# Designing a minibinder for a clostridial anti-sigma F factor antagonist

The target, an anti-sigma F factor antagonist from Clostridia: MKIQVEKLKDTLFLRLKGEFDMLTADEFRSAVDDHFDGKRVKNLILDISKVSFIDSSGLGAILARYKKIKQLNGNMVIVGAKPQVKRVLELSGVVKIIEVYDDEKSALMGLL

The starting binder, 92 residues long: DEEETEEERRQRRLLYLIEAILAVIEFYIDLLEDDDEPGEDDPEDLDYVEELLEFVEELSEGLEDRREREEVERRLETLRERLREIRRRRRQ

Predicted starting complex, target first:
């Protein structure tokens, strides 16, 4: 799996491709920790539009980083969940915790 | 060339849903255990965690693999003990 990192102003974009598993969870944690400081970077957009599958390690990593970002008074949102991934996010209750948008443009508008 | 049967696919999806709910339960329990969290200990949050635990237990009954079912049950027992500790601390 690949992670594309982009910073634009106060927003960090992490764009994942492939399956989100234990290895990617570690890479995801590192990318957030290396780039998100709650000072210059205030928002994380996690784009999973090219993620076909998320296991429990991936979901746990997402939730753990969400907790850390909120403790830094930041924001984290999810973008582009495919239907089967979105269904799991809905049934598991993640959508009650983290805002989910259809695309990055909508997410940026929601963060304003 | 390996093709997953419909039942095997259903079992895999069921396990993935169970694991996703367990991750959400752990998230809430971690928040409730942190004494420094603002707005902590909302009675509705404790009730919601209980509902999620009950839901996982119900879903786990649908797992055909005994080892998977026993692992989920073990994790549920651990999470319930943590929740009981939270409830005990809250009474003080």
């Amino acid at each position: 799996m690949k992670i594309q990192v982009e910073k634009l102003k106060d927003t960090l974009f992490l764009r994942l491709k492939g399956e989100f598993d234990m290895l990617t969870a570690d890479e995801f944690r590192s990318a957030v920790d290396d780039h998100f400081d709650g000072k210059r970077v205030k928002n994380l957009i996690l784009d999973i539009s090219k993620v076909s599958f998320i296991d429990s390690s991936g979901l746990g990593a997402i939730l753990a980083r969400y907790k850390k970002i909120k403790q830094l008074n930041g924001n984290m949102v999810i973008v582009g969940a495919k239907p089967q991934v979105k269904r799991v996010l809905e049934l598991s209750g993640v959508v009650k915790i983290i805002e989910v948008y259809d695309d990055e443009k909508s997410a940026l508008m929601g963060l304003l | 060339d390996e093709e997953e049967t419909e039942e095997e696919r259903r079992q895999r999806r069921l396990l993935y849903l169970i694991e996703a709910i367990l991750a959400v339960i752990e998230f809430y329990i971690d928040l409730l255990e942190d004494d420094d969290e603002p707005g902590e200990d909302d009675p509705e949050d404790l009730d919601y965690v209980e509902e999620l635990l009950e839901f996982v237990e119900e879903l786990s009954e649908g797992l055909e693999d005994r080892r998977e079912r026993e692992e989920v049950e073990r994790r549920l027992e651990t999470l319930r003990e943590r929740l009981r500790e939270i409830r005990r601390r809250r009474r003080q």

The site takes in a loop holding target Phe53 and Ile54, a helical stretch from Ser56 to Lys67, and a mostly helical stretch from Gln84 to Ile97. The binder lays its first helix across this surface, while Tyr48 on its second helix reaches target Lys96.

All structures and outcomes here are computed, and none has been tested experimentally. Each variant is built on the best design so far, called the template, and compared with it.

## Around target Ser92 and Lys67

What does Ile21Thr do to the starting binder? The variant comes out ahead in the prediction and becomes the template. Binder Thr21 rests against target Ser92 as the isoleucine did. Binder Leu17 now reaches Ser92 too, while Tyr16 loses target Phe53. The smaller branched side chain may let the helix settle closer to the serine.

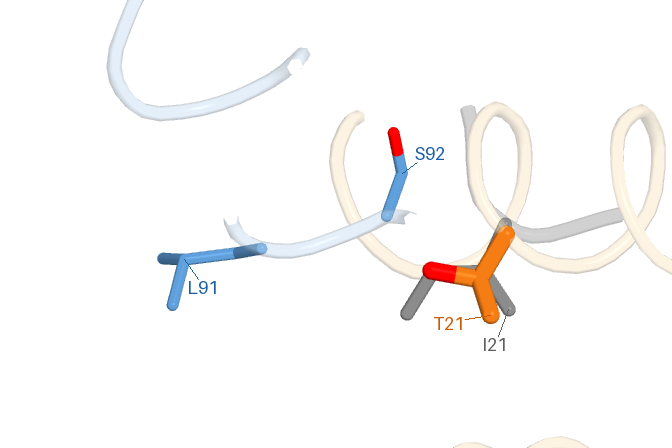
Ile21Thr beside target Leu91 and Ser92, with the old side chain in gray, the new one in orange and target residues in blue. Dashes in these pictures mark polar contacts in a single prediction; the discussion ignores those that don't recur across predictions.

How does the neighboring mutation Leu17Phe fare? It brings a large predicted loss. Binder Leu17 lies against target Leu91 and Ser92, but with phenylalanine the binder has no reliable placement. Both side chains are hydrophobic, so the likely trouble is the size and rigidity of the ring.

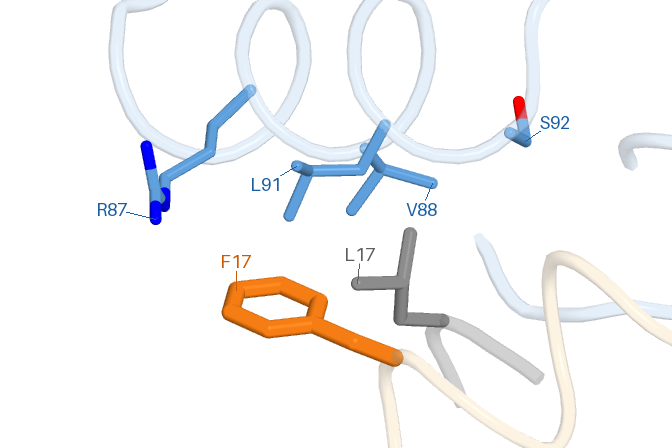
Leu17Phe with target Arg87, Val88, Leu91 and Ser92.

What follows from Asp34Leu? This variant is expected to be a weaker binder. Binder Asp34 forms a salt bridge with target Lys67, whereas leucine makes no lasting contact, and binder Asp30 takes up the bridge instead. A greasy side chain probably suits this spot beside a charged lysine less well than a polar one.

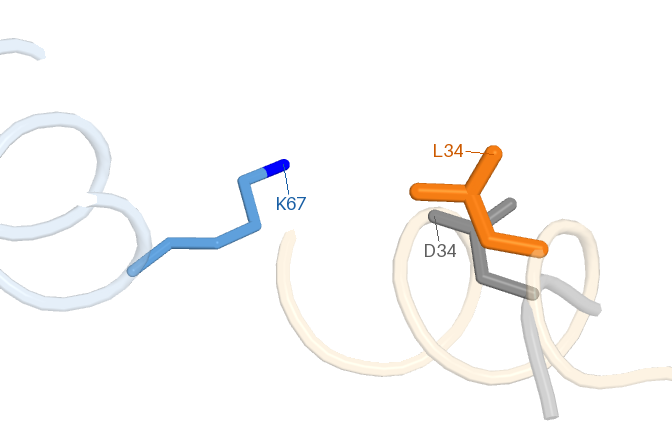
Asp34Leu near target Lys67.

## The middle of the binder's first helix

What happens with Val24Ile? The variant scores far below the template. Binder Val24 nestles against target Ser92 and Val94, and with isoleucine the complex can no longer be modelled with confidence. The mutation adds just one carbon, which suggests a space that valine already fills.

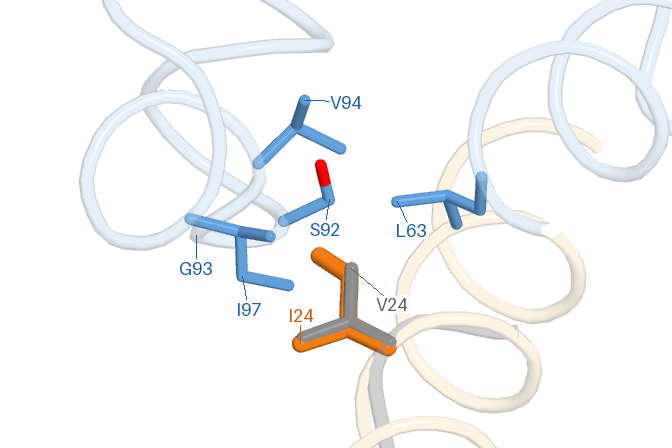
Val24Ile, laid onto the earlier design's pose, with target Leu63, Ser92, Gly93, Val94 and Ile97.

And with Phe27Tyr? A much weaker binder is predicted. Binder Phe27 sits against target Tyr66 and Ile97, while the tyrosine version finds no convincing position on the target. The added hydroxyl lengthens the ring and needs a hydrogen-bond partner, and this largely nonpolar patch may accommodate neither.

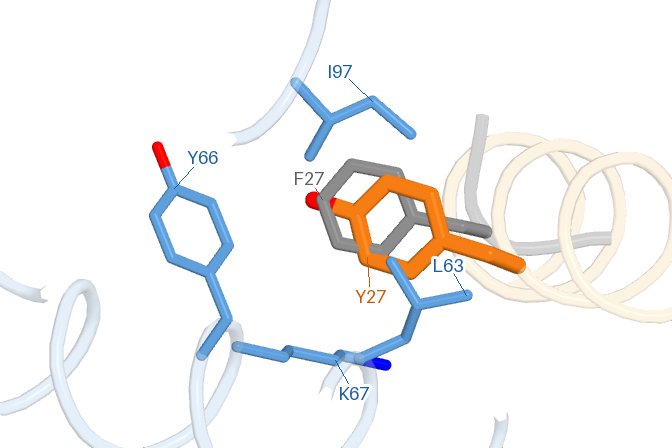
Phe27Tyr among target Leu63, Tyr66, Lys67 and Ile97.

Where does Glu19His/Ala23Val land? It scores above the template and replaces it. Binder residue 19 only grazes target Ser56, before and after. Ala23 just brushes target Leu63, but Val23 presses against Ser56 and Leu59, and binder Tyr16 regains target Phe53. Valine filling spare room is a plausible explanation, although the paired mutations cannot be credited separately.

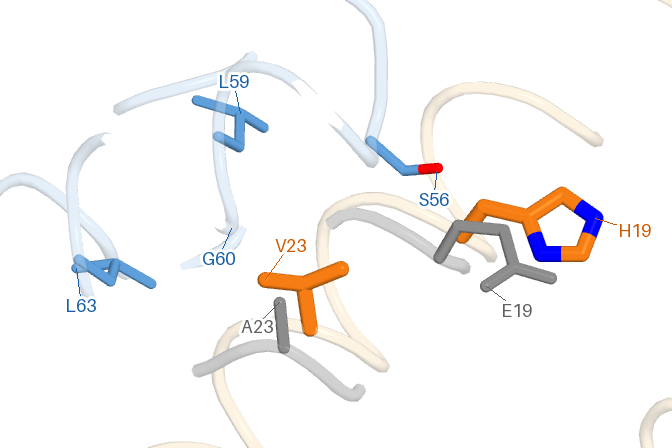
Glu19His/Ala23Val with target Ser56, Leu59, Gly60 and Leu63.

What is the effect of Tyr28Phe? The prediction is essentially unchanged, so the template keeps its tyrosine. Either ring at binder position 28 leans on target Ile97. The hydroxyl therefore appears to contribute little to this hydrophobic contact.

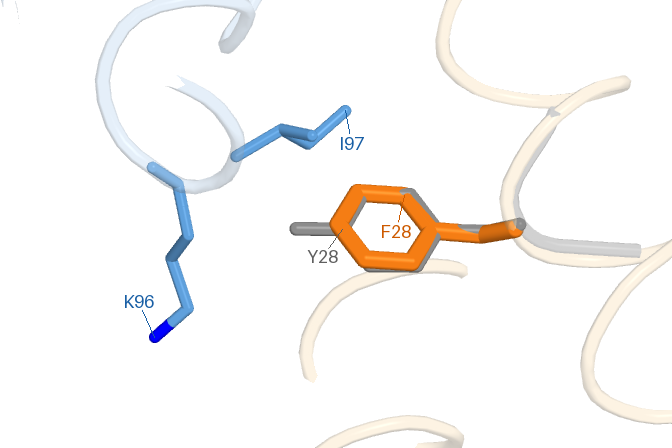
Tyr28Phe beside target Lys96 and Ile97.

How does Phe27Met/Phe55Leu compare? It comes out far behind in the prediction, with no dependable binding mode. In the template, binder Phe27 meets target Leu63, Tyr66 and Ile97, while Phe55, on the second helix, only skims Leu91. Flexible methionine may be a poor substitute for a flat ring, but losing Phe55 could also disturb the binder's own packing.

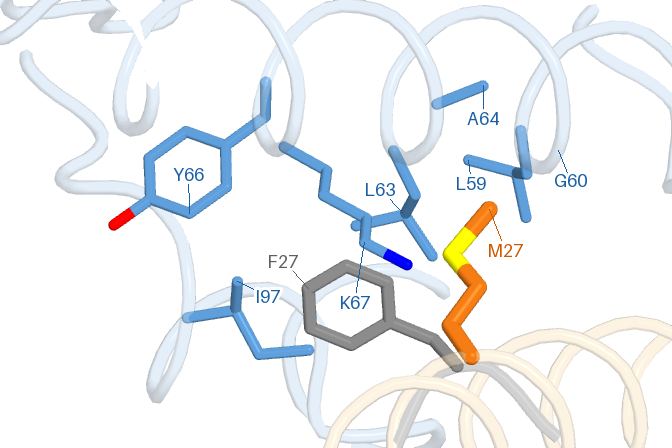
Phe27Met, laid onto the earlier design's pose, with target Leu59, Gly60, Leu63, Ala64, Tyr66, Lys67 and Ile97.

What about Ala20Leu/Tyr28Arg? The result is a predicted loss. Binder Ala20 lightly touches target Ser56, Leu59, Val88 and Ser92, whereas leucine bears on Asp55, Ser56, Leu59 and Val88. Arg28 keeps target Ile97 and adds a hydrogen bond to the backbone of Lys96, and binder Phe27 gains Lys67. However, binder Tyr16 loses its packing against target Ile54 and Asp55, and Val24 loses Val94. The leucine may prop the helix away from these partners, though the arginine could share the blame.

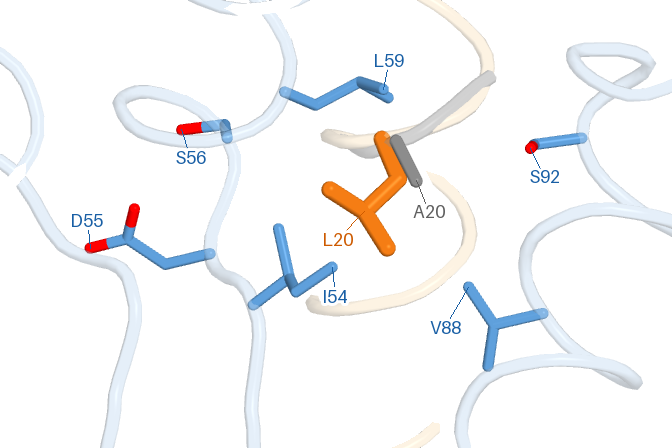
Ala20Leu with target Ile54, Asp55, Ser56, Leu59, Val88 and Ser92.

What comes of His19Gln/Val24Asn? It scores far below the template. Binder residue 19 still only grazes target Ser56. Asn24 keeps contact with target Val94 and hydrogen-bonds to the backbone of Ser92 and Gly93, while binder Phe27 gains Lys67 and Tyr16 loses Phe53. The new bonds may not repay the cost of burying an amide where valine fits snugly, though the effect of Gln19 is not separable.

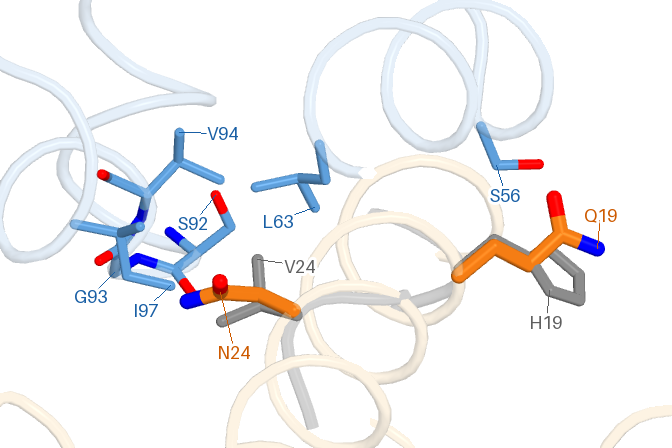
His19Gln/Val24Asn with target Ser56, Leu63, Ser92, Gly93, Val94 and Ile97.

How does Arg13Lys/Val24Ile turn out? The predicted loss is large, and the binder's position becomes uncertain. Binder Arg13 has only a glancing contact with target Gln84, and lysine preserves its charge. Val24Ile alone had the same effect on an earlier template, so crowding at target Ser92 and Val94 could account for the result.

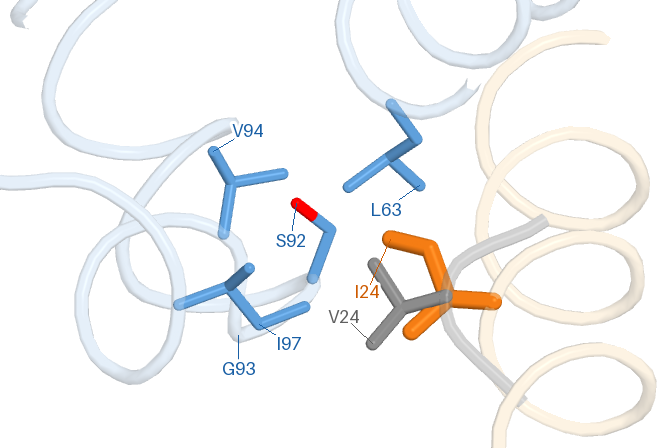
Val24Ile with target Leu63, Ser92, Gly93, Val94 and Ile97.

## From the target's Phe53 loop to Ile97

What does Tyr16Gln change? The variant is expected to be a stronger binder and becomes the template. Binder Tyr16 lies against target Phe53, Ile54, Asp55 and Val88 and hydrogen-bonds to the backbone of Ile54. Glutamine keeps only the hydrogen bond. The contacts alone do not explain the gain, but a slim, flexible amide may reach that backbone more comfortably than a bulky ring.

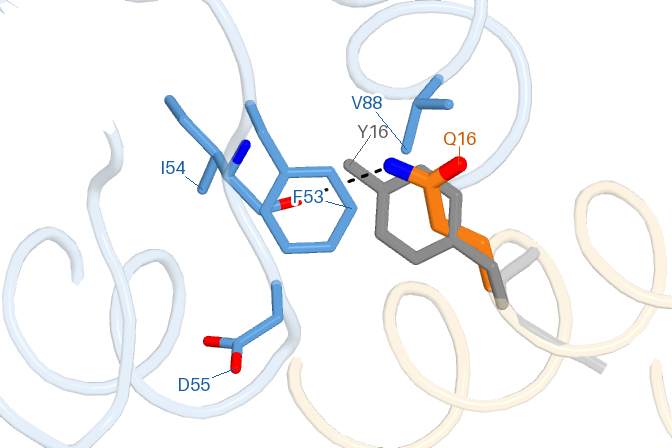
Tyr16Gln with target Phe53, Ile54, Asp55 and Val88.

How does the binder respond to Ala20Tyr/Val24Leu? It comes out far behind in the prediction and has no trustworthy placement. Binder Ala20 sits just within reach of target Leu59, Val88 and Ser92, and Val24, a helical turn away, contacts Ser92 and Val94. Both mutations add bulk on the same face, and either could keep the helix from seating.

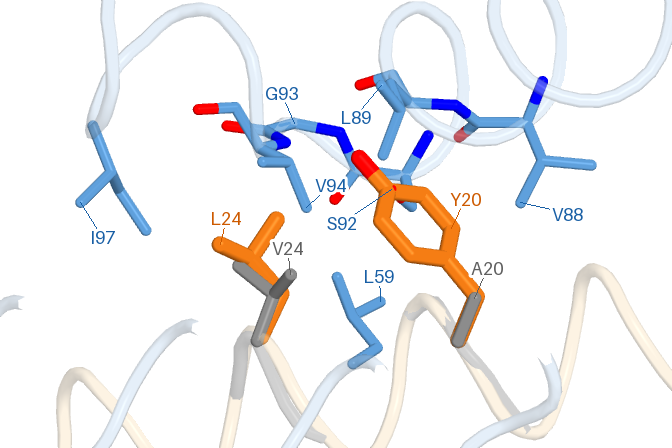
Ala20Tyr/Val24Leu, laid onto the earlier design's pose, with target Leu59, Val88, Leu89, Ser92, Gly93, Val94 and Ile97.

What does Val24Tyr do on its own? A much weaker binder is expected. Valine's fit against target Ser92 and Val94 gives way to a complex that cannot be confidently modelled. As with isoleucine, the simplest inference is that the side chain is too large.

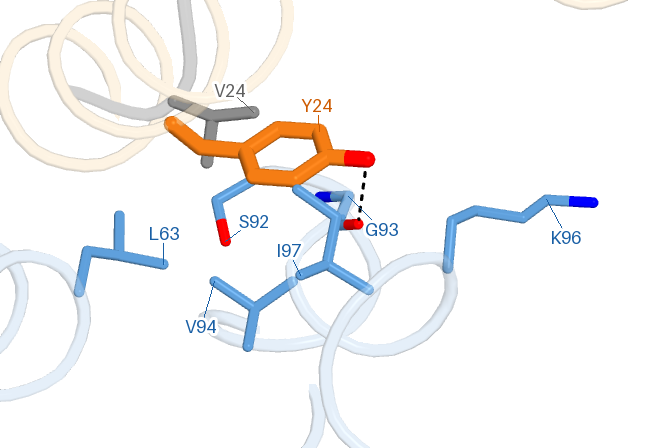
Val24Tyr with target Leu63, Ser92, Gly93, Val94, Lys96 and Ile97.

Where does Phe27Ile/Leu31Pro leave the design? It scores far below the template, without a well-defined docking position. Binder Phe27 spans target Leu63, Tyr66 and Ile97, and Leu31 lies against Lys67. Isoleucine probably cannot cover the same surface as the ring, and proline, lacking a backbone NH, tends to break helices. Either mutation could be responsible.

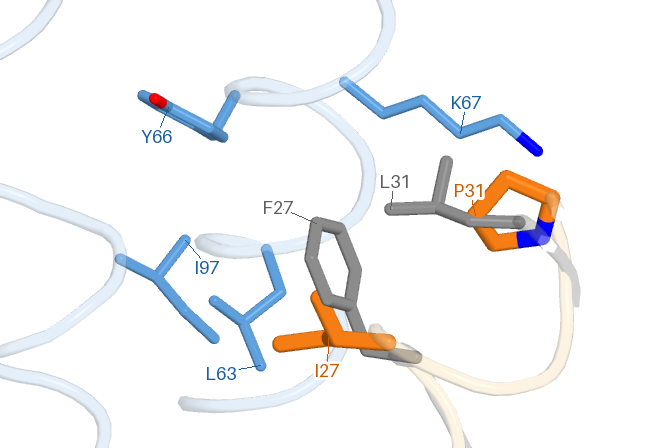
Phe27Ile/Leu31Pro, laid onto the earlier design's pose, with target Leu63, Tyr66, Lys67 and Ile97.

## Target Leu91, Ser92 and Lys67

What is the outcome of Leu17Val/Asp34Ser? It scores about level with the template, which stays in place. Binder Val17 keeps target Leu91 but loses Ser92, and Ser34 trades the salt bridge with Lys67 for a faint touch. Unless the mutations offset each other, position 17 accepts a smaller aliphatic residue and the bridge is dispensable. The earlier Asp34Leu result may then reflect leucine's hydrophobicity more than the missing charge.

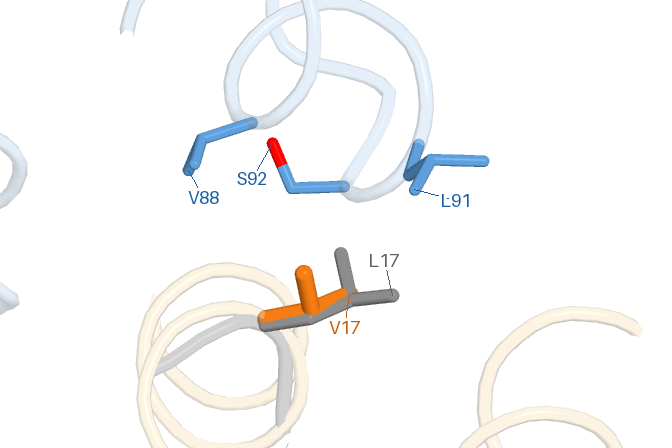
Leu17Val with target Val88, Leu91 and Ser92.

And Leu17Lys? It produces a large predicted loss. Where binder Leu17 contacts target Leu91 and Ser92, lysine leaves the binder with no reliable placement. A long, charged side chain is probably ill suited to the nonpolar surface of Leu91.

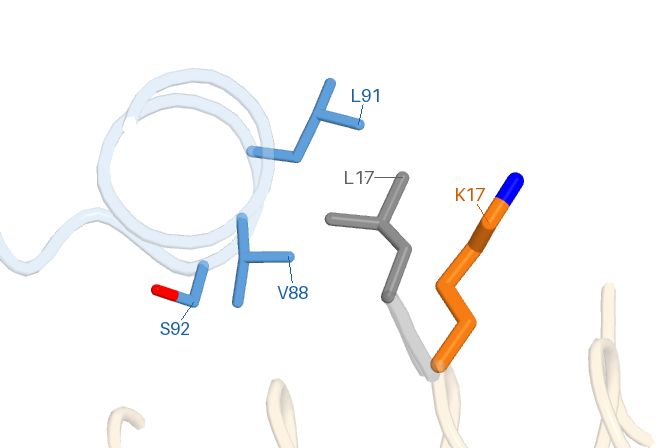
Leu17Lys with target Val88, Leu91 and Ser92.

What difference does Thr21Val make? The two designs are about even in the prediction, and the template keeps threonine. Both side chains at binder position 21 rest against target Ser92. Valine has nearly the shape of threonine but no hydroxyl, so the earlier gain over isoleucine probably comes from size rather than polarity.

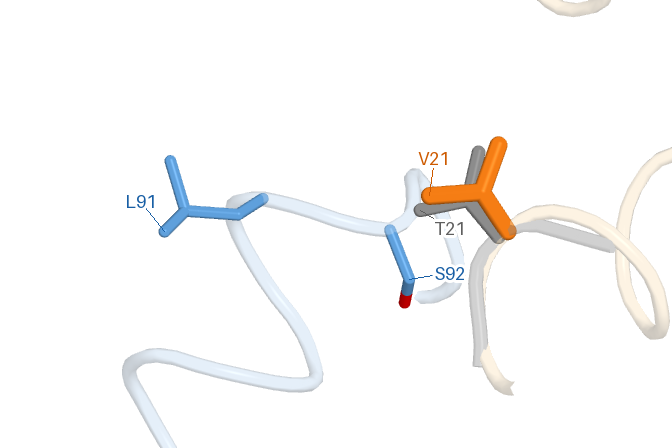
Thr21Val beside target Leu91 and Ser92.

## The whole interface

The best design overall carries Tyr16Gln/Glu19His/Ile21Thr/Ala23Val. It scores far above the starting binder, and its interface is predicted with confidence.

Its sequence is: DEEETEEERRQRRLLQLIHATLVVIEFYIDLLEDDDEPGEDDPEDLDYVEELLEFVEELSEGLEDRREREEVERRLETLRERLREIRRRRRQ

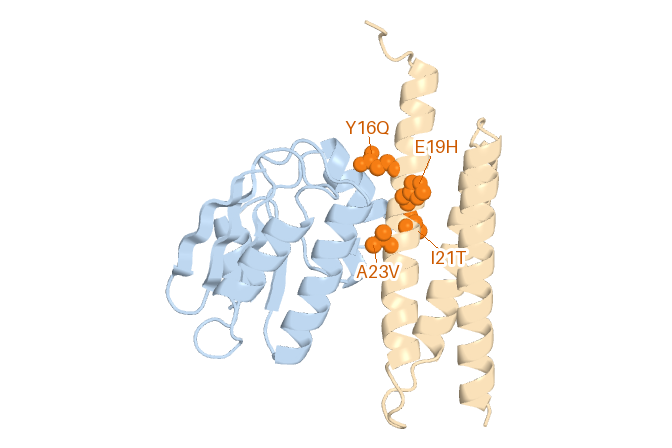
The whole final complex, with the target in pale blue, the binder in pale orange and the side chains that differ from the start as orange spheres.

## What this target wants

The predictions favor a helix with a closely fitted, mostly nonpolar face. At its center, binder Val24 meets target Ser92 and Val94, and Phe27 meets Leu63, Tyr66 and Ile97. Every variant that replaces either one shows a large predicted loss, although only Val24Ile, Val24Tyr and Phe27Tyr test these positions alone.

Around that center, the predictions favor modest side chains. Binder position 17 suits leucine, or apparently valine, against target Leu91, and position 21 suits threonine or valine against Ser92. Val23, introduced together with His19, packs against target Ser56 and Leu59. Alanine is the safest choice at position 20, though larger residues appear there only in paired mutations.

Toward the edges, the predictions favor glutamine at binder position 16, hydrogen-bonded to the target's Ile54 backbone, either tyrosine or phenylalanine at 28 against Ile97, and a small polar or acidic residue at 34 near Lys67. Binder Leu31 and Tyr48 complete the interface at target Lys67 and Lys96, but neither is tested alone.

The choices to avoid are extra bulk or polarity at binder position 24, a hydroxyl on the ring at 27, a large ring or a lysine at 17, leucine at 34 and, on general grounds, proline within the helix. Against this target, the predictions reward a close fit more than added contacts.